# Editing a nanobody against a colicin immunity protein

The target was a colicin immunity protein from Pseudomonadota: MSVQLILFAKSYVSGRISADIFSEAYMELWKIERDNCFLNKDGKILSESLFSIFCLADMYNGEDDKEDYEFDADLLLRKVGEIISNSGF

The starting binder was a nanobody, numbered sequentially along its chain: DVQLVESGGGLVQPGGSLRLSCAASGFTRSIHSSGWFRQAPGKEREFIGGISIKRKKIYYAVSVKGRFTISRDNSKNTLYLQMNSLRPEDTAVYYCAAMATSEDDVDQVSFYWGQGTLVTVSS

Modelled complex:
């Protein structure tokens, strides 16, 4: 059960972590949860929420070469917050 | 408007191979990250793997790494799952998923899930 992933995302939404740190660290934490087989024990809502956050983090670019279709820090924060709020966690 | 449609499921013997396709149907927005899930009878949903178009990376669950291959044909906007060395434990409904954004407004983010295609691995 991948509770640590959703708790990490909640820490980000509450402003404790920057978008740069979150987007990089979420992907590494996700790989650790995958390798320990916790991801395949999640319910539908948690599984979908964690994949949605994965996709959102993948779109974030904090660099000067950011394209218009990519997410800045404000958009990433807002969308992750929406996923967490809708998930009920 | 946008629908993801899985195809290619069916009955296959252990040790066999099967290729699933996931195509966007209807008017499509820009599709970015995408992936595959499965749900076996009586089990929870399992993430199989995903592809990042921007980062050109493919991530696999441990249970399928080395046997399954995810790929994408950008010209057809189609995601594929090649399944080799199939086992009875791979029997499940397979779902694709994707995130898309509007070209006019990146704030318009949508997540899409297909209806699923059944794969049965049985002797």
């Amino acid at each position: 059960m991948s509770v640590q992933l959703i708790l990490f995302a909640k820490s980000y939404v509450s402003g404790r972590i920057s978008a740069d740190i979150f987007s990089e660290a979420y992907m590494e934490l996700w790989k650790i949860e995958r390798d320990n087989c916790f991801l395949n024990k999640d319910g539908k809502i948690l599984s979908e929420s964690l994949f949605s956050i994965f996709c959102l983090a993948d779109m974030y670019n904090g660099e000067d070469d950011k394209e218009d279709y990519e997410f800045d820090a404000d958009l990433l924060l807002r969308k992750v917050g929406e996923i967490i709020s809708n998930s009920g966690f | 408007d946008v629908q993801l449609v899985e195809s290619g499921g069916g009955l296959v013997q252990p040790g066999g191979s099967l290729r699933l396709s996931c195509a966007a149907s209807g008017f499509t927005r820009s599709i970015h990250s995408s992936g595959w899930f499965r749900q076996a009878p009586g089990k929870e949903r399992e993430f199989i793997g995903g592809i990042s178009i921007k980062r050109k990376k493919i991530y696999y669950a441990v249970s399928v790494k080395g046997r399954f291959t995810i790929s994408r044909d950008n010209s057809k906007n189609t995601l594929y799952l090649q399944m080799n060395s199939l086992r009875p434990e791979d029997t499940a409904v397979y779902y694709c998923a994707a995130m898309a954004t509007s070209e006019d407004d990146v704030d318009q983010v949508s997540f899409y899930w297909g209806q699923g295609t059944l794969v049965t691995v049985s002797s």

All structures and effects on binding described here were computed predictions, not laboratory measurements.

## 1. K54Q and M99L

There was reason to expect that K54Q with M99L made binding much weaker. In the starting design, the first baseline, the binder's M99 in CDR3 lay against target C55, L56 and M59, while its K54 in CDR2 only grazed the surface. The mutant could not be placed reliably on the target, and neither edit could be blamed individually.

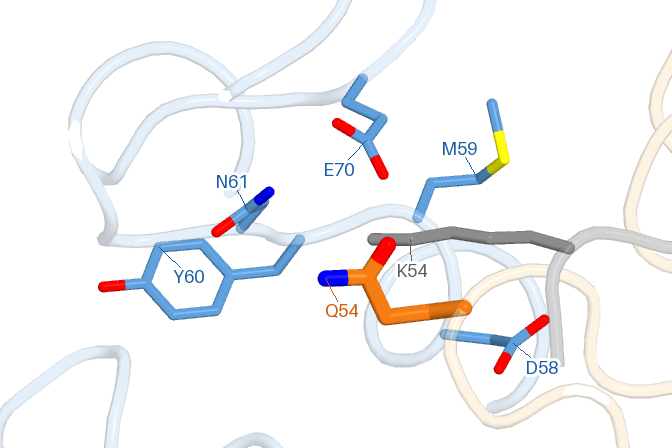
K54Q, with the old side chain in gray, the new one in orange, and target D58, M59, Y60, N61 and E70 in blue. In every panel, a dashed line is a polar contact in that particular model; the text counts only contacts that most of the models share.

## 2. R55G

R55G probably made no difference to binding, and was not kept. This CDR2 arginine had only brushed target M27 and D58, so there may have been little to lose. Glycine made no lasting contact. Elsewhere, binder K54 gained contact with target Y69, while binder S33 lost its hydrogen bond to target D58.

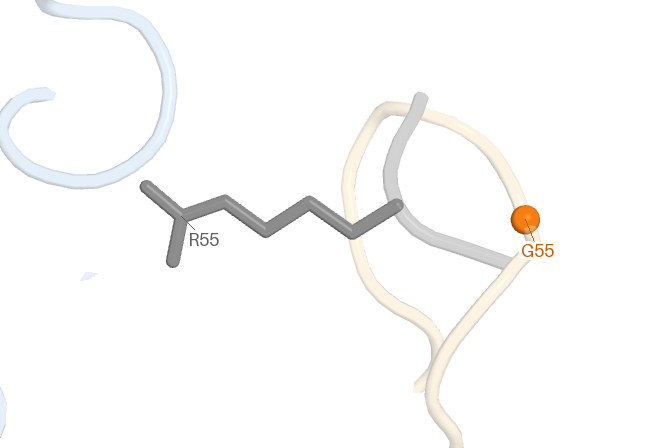
R55G, with the old binder laid onto the new pose and no target residue close enough to draw.

## 3. K54I

Against the target, the K54I mutant was predicted to perform better than the baseline. Where lysine had skimmed the surface, isoleucine settled against target M59 and Y69, and covering these largely nonpolar side chains plausibly explained the gain. Binder R55 also gained a hydrogen bond to the backbone of target D58, although binder S33 lost its bond to that residue. This mutant became the baseline.

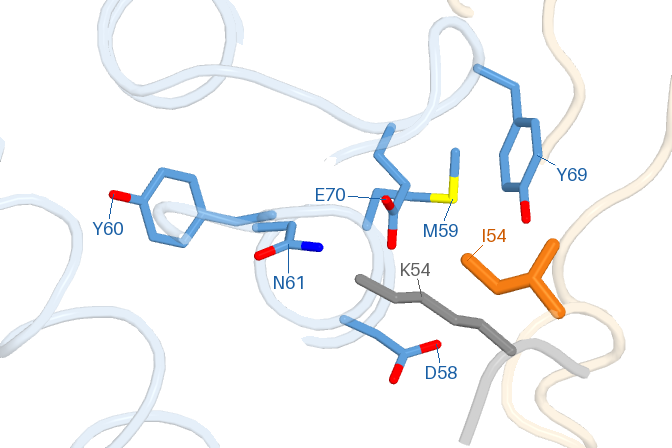
K54I among target D58, M59, Y60, N61, Y69 and E70.

## 4. H32L

There was reason to expect that H32L made binding neither stronger nor weaker. Histidine and leucine at this CDR1 position both rested on target M59, suggesting that either could cover it. Contacts in CDR3 were gained and lost, and the baseline stayed.

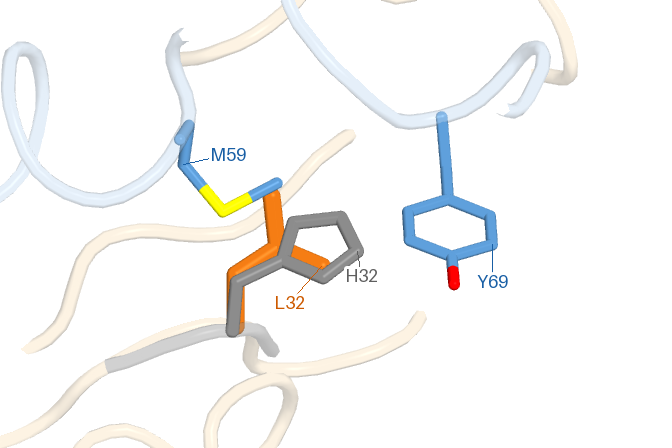
H32L beside target M59 and Y69.

## 5. V106P

V106P probably impaired binding, and was dropped. In CDR3, valine had nestled against target Y69, F71 and L75, whereas the modelled proline hardly reached them. Proline's ring restricts the backbone, which may have kept the loop from fitting this hydrophobic patch.

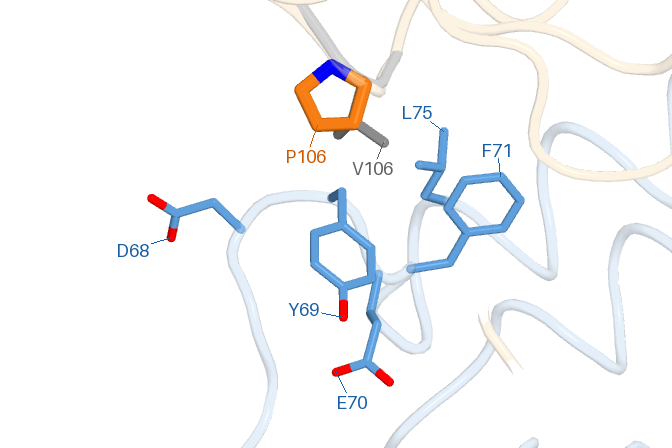
V106P with target D68, Y69, E70, F71 and L75.

## 6. R29F

The R29F mutant performed far worse than the baseline in the prediction, and was discarded. Binder R29 in CDR1 had no stable contact with the target, yet its replacement left no trustworthy model of the complex. The contacts did not explain this result.

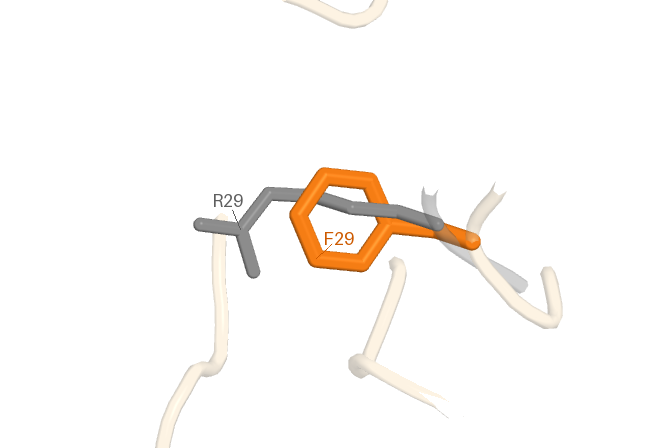
R29F, with no target residue near enough to draw.

## 7. S34F, S52H, M99F and D107Y

Much weaker binding was to be expected from S34F, S52H, M99F and D107Y together. The edits put bulky rings into all three binding loops and removed the charge that paired binder D107 with target R78. Crowding or the lost salt bridge could have been responsible, but without a dependable pose the cause remained open. None was kept.

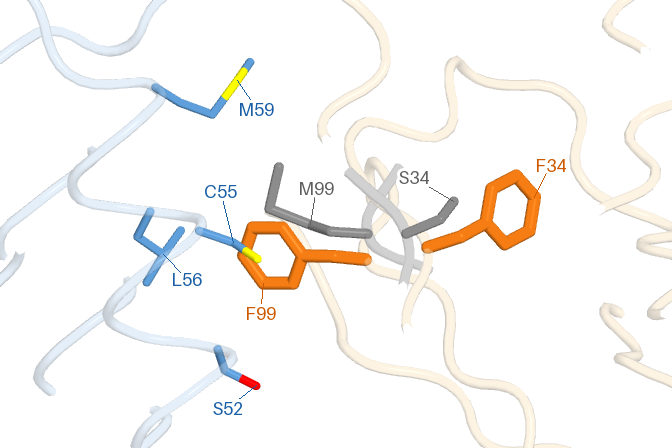
M99F and S34F with target S52, C55, L56 and M59.

## 8. F111Y

F111Y probably weakened binding, so phenylalanine stayed. This CDR3 residue had lain against target S52, L56 and I83, and the modelled tyrosine lost the contact with L56. Its extra hydroxyl needs room and a hydrogen-bonding partner, which this mostly hydrophobic spot may not have offered.

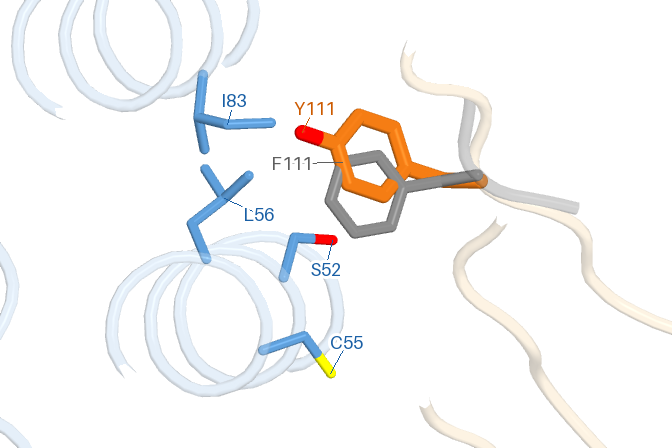
F111Y beside target S52, C55, L56 and I83.

## 9. S52R

Against the target, the S52R mutant was predicted to fare far worse than the baseline. The binder's S52 in CDR2 had formed a hydrogen bond with target D58. Arginine can pair with aspartate, but no convincing complex emerged, perhaps because it was too long for a space that fitted serine. The edit was rejected.

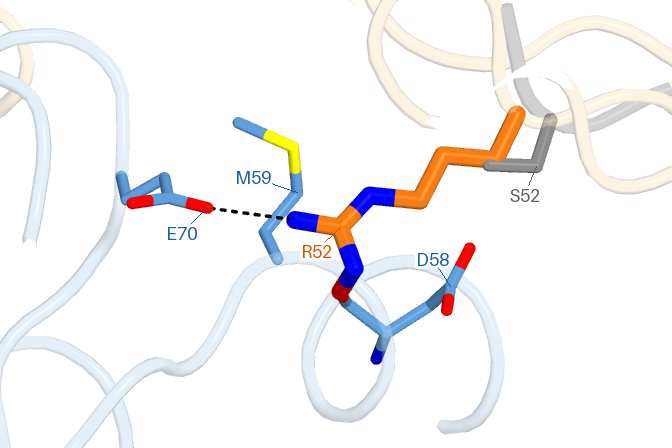
S52R with target D58, M59 and E70.

## 10. S34A and V106P

There was reason to expect that S34A with V106P left binding about as strong as before. Proline again loosened the contact with target Y69, F71 and L75, while alanine in CDR1, like serine, only grazed target F51. Since V106P alone had done worse, S34A may have compensated, though the contacts did not show how. The baseline was unchanged.

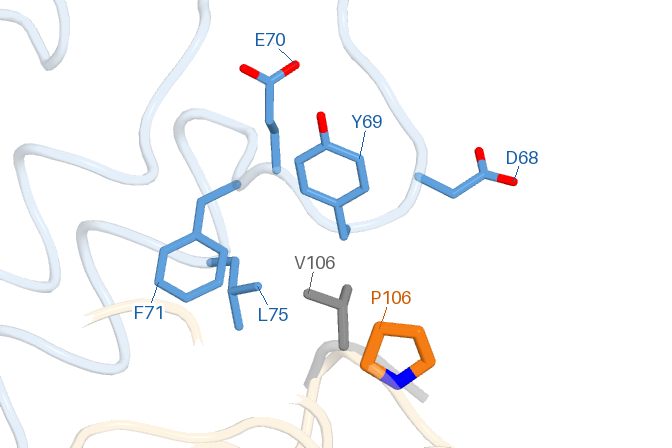
V106P near target D68, Y69, E70, F71 and L75.

## 11. S52N

S52N probably had no effect on binding, and was not adopted here. In the model, asparagine kept the hydrogen bond to target D58 and also leaned against that residue. Binder K57 gained a salt bridge to target D58 as binder R55 lost its own, an exchange that may have evened out.

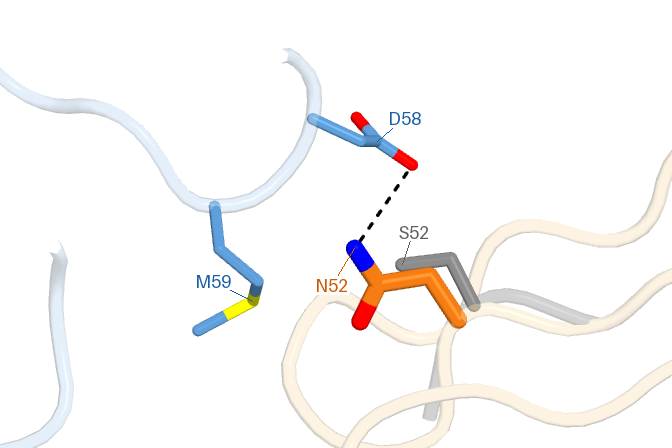
S52N beside target D58 and M59.

## 12. V106I

The V106I mutant was predicted to perform on par with the baseline. Isoleucine stayed against target Y69 and L75 but lost F71. A branched hydrophobic side chain of either size seemed to serve, and valine was retained.

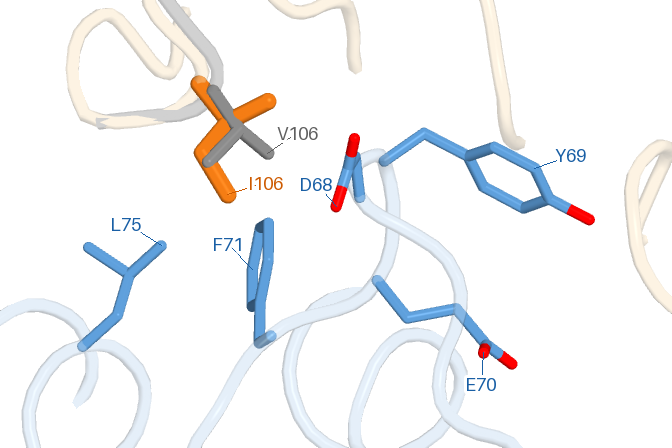
V106I with target D68, Y69, E70, F71 and L75.

## 13. I53A and V106P

There was reason to expect that I53A with V106P made binding weaker. Binder position 53 in CDR2 had no lasting target contact before or after, and proline again only skimmed the hydrophobic patch. Binder R55 also lost its bonds to target Y60 and E70. The outcome resembled that of V106P alone, and neither edit was kept.

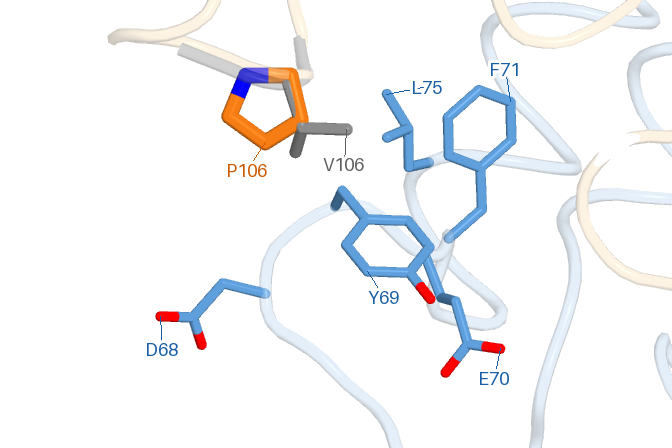
V106P alongside target D68, Y69, E70, F71 and L75.

## 14. G35P, I54L, R55L and D107E

G35P, I54L, R55L and D107E together probably impaired binding severely, and no reliable pose was predicted. In this baseline, binder R55 formed salt bridges with target D58 and E70, which leucine cannot make. Proline in place of the binder's flexible G35, near target F51, might also have strained the backbone. The effects could not be separated, and the whole set was dropped.

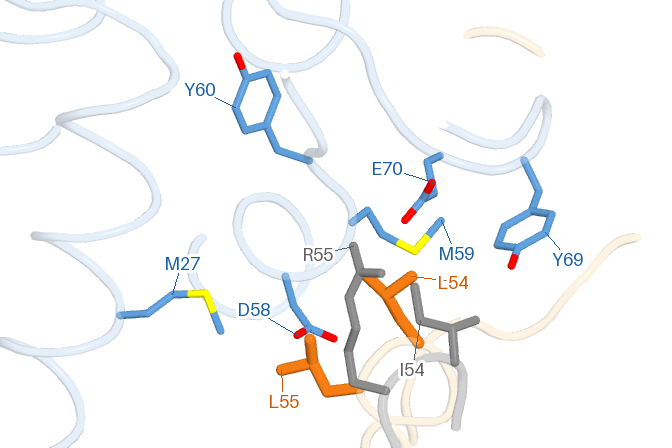
R55L and I54L, with the mutant laid onto the earlier design's pose, near target D58, M59, Y60, Y69 and E70.

## 15. V106P and V109A

Against the target, the mutant carrying V106P and V109A was predicted to do far worse than the baseline. Both CDR3 valines had touched target F71, with binder V109 also resting on target K79. The mutant had no credible placement and was discarded. Its decline exceeded that of V106P alone, suggesting that V109 had helped to hold an already loosened loop.

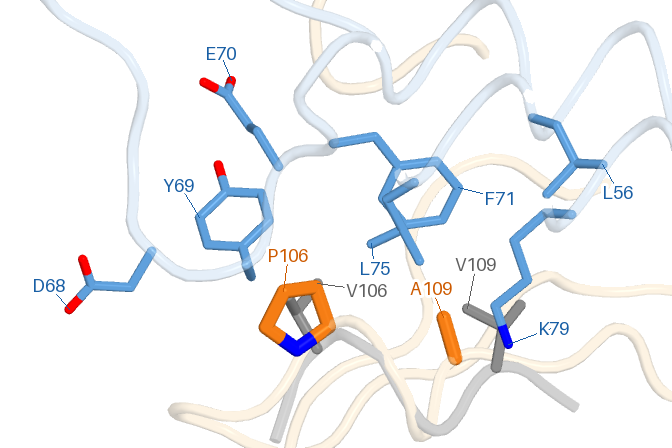
V106P and V109A with target L56, Y69, F71, L75 and K79.

## 16. H32L and S34A

There was reason to expect that H32L with S34A made binding stronger. Leucine still lay on target M59, and alanine still only brushed target F51. Among other shifts, binder M99 reached target L56, and binder Y59 moved from target K31 to W30.

H32L alone had been neutral, so S34A appeared to make the difference, at least alongside leucine. Its own faint contact did not explain why. Both edits joined K54I in the new baseline.

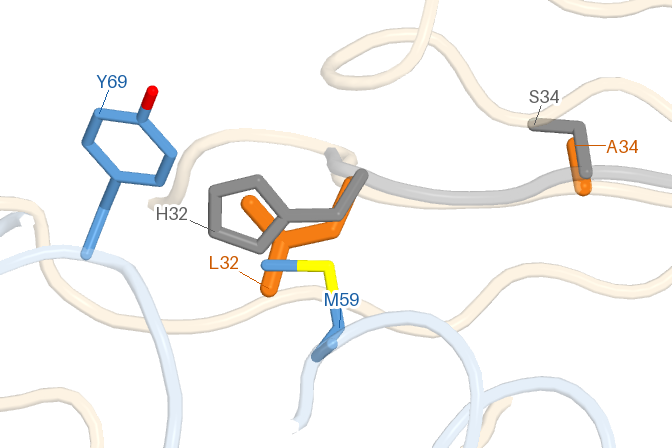
H32L and S34A with target M59 and Y69.

## 17. R55Y and D107I

R55Y with D107I probably impaired binding, and the baseline held. The modelled tyrosine lay against target D58 and M59, but offered target E70 a hydrogen bond in place of a salt bridge. Isoleucine touched target L75 and gave up the links to target R78 and K79. The new packing apparently did not repay the lost charge pairs, though neither edit was tested alone.

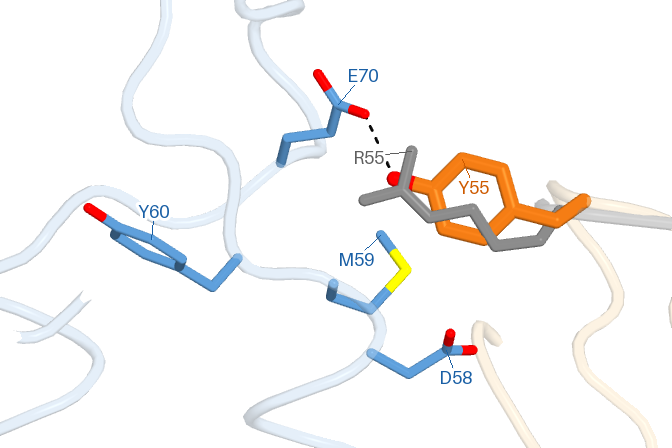
R55Y beside target D58, M59, Y60 and E70.

## 18. S52R, V106M, V109Y and F111E

The mutant combining S52R, V106M, V109Y and F111E was predicted to perform far worse than the baseline. It yielded no dependable complex and was set aside. S52R alone had caused a similar collapse and may have sufficed here. Bringing a charged glutamate toward the target's hydrophobic L56 and I83 could have added to the damage.

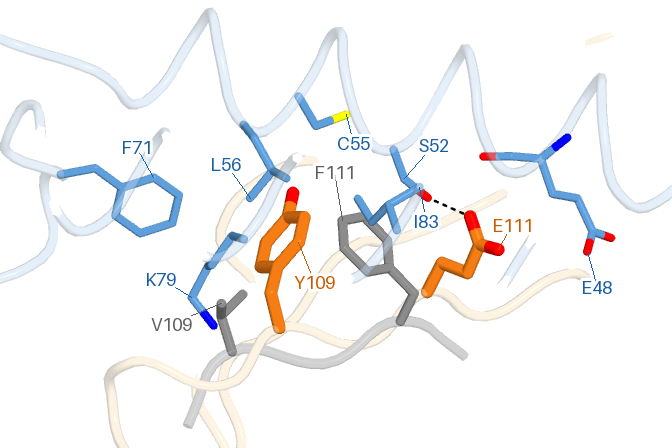
V109Y and F111E with target S52, C55, L56, F71, K79 and I83.

## 19. S52N, I54K, D107E and Q108T

There was reason to expect that S52N, I54K, D107E and Q108T together made binding stronger. Binder N52 formed hydrogen bonds with both the side chain and backbone of target D58, which also gained a salt bridge from binder K57. The restored lysine now lay against target M59 and Y69 as isoleucine had, presumably using its long nonpolar stem.

Glutamate preserved the salt bridge to target R78, and binder position 108 still had no steady contact. The richer network around target D58 may have helped, but S52N alone had been neutral on an earlier baseline, and no single edit could take the credit. All were carried forward.

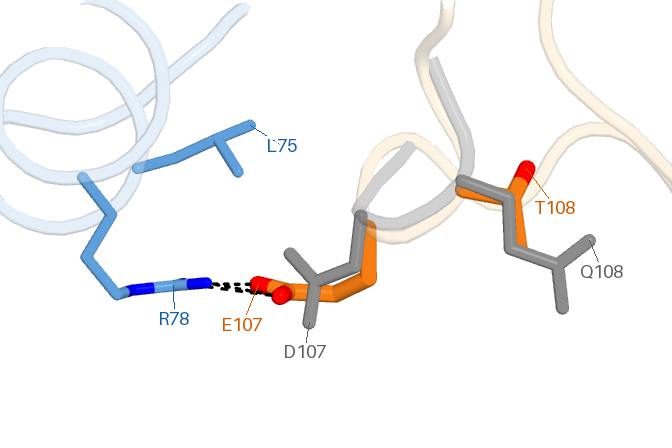
D107E and Q108T near target L75 and R78.

## The final design

Mutant 19 was the best design overall, predicted to bind far better than the start and with a confidently modelled interface. It differed from the start by H32L, S34A, S52N, D107E and Q108T, since position 54 had returned to lysine.

Its sequence was: DVQLVESGGGLVQPGGSLRLSCAASGFTRSILSAGWFRQAPGKEREFIGGINIKRKKIYYAVSVKGRFTISRDNSKNTLYLQMNSLRPEDTAVYYCAAMATSEDDVETVSFYWGQGTLVTVSS

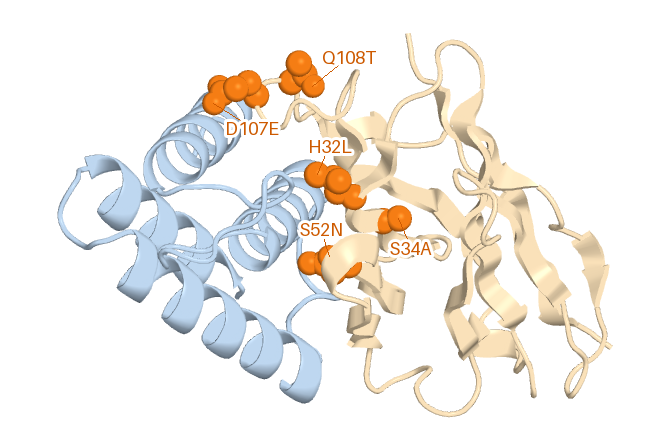
The whole final complex, with the target in pale blue, the binder in pale orange and the side chains that differ from the start as orange spheres.

## What this target wants from a binder

The predictions favored nonpolar cover for target L56, M59, Y69, F71, L75 and I83. The binder supplied it through L32, M99, a branched side chain at 106, V109 and F111, with isoleucine or lysine at 54 lying against target M59 and Y69. The binder's unedited framework added F37 and F47 against target F51, and a salt bridge from R45 to target E48.

Around that patch, the predictions favored matched polar partners on the binder: serine or asparagine at 52 and lysine at 57 for target D58, arginine at 55 for target E70, and an acidic residue at 107 for target R78. Alanine was preferred at binder position 34 in the company of L32.

The binder edits to avoid were a long arginine at 52, a tyrosine hydroxyl at 111 and proline at 106, especially with position 109 trimmed to alanine. Combinations that removed the charges at 55 or 107 also fared poorly. So did phenylalanine at 29, a reminder that a residue without steady target contacts was not necessarily free to change.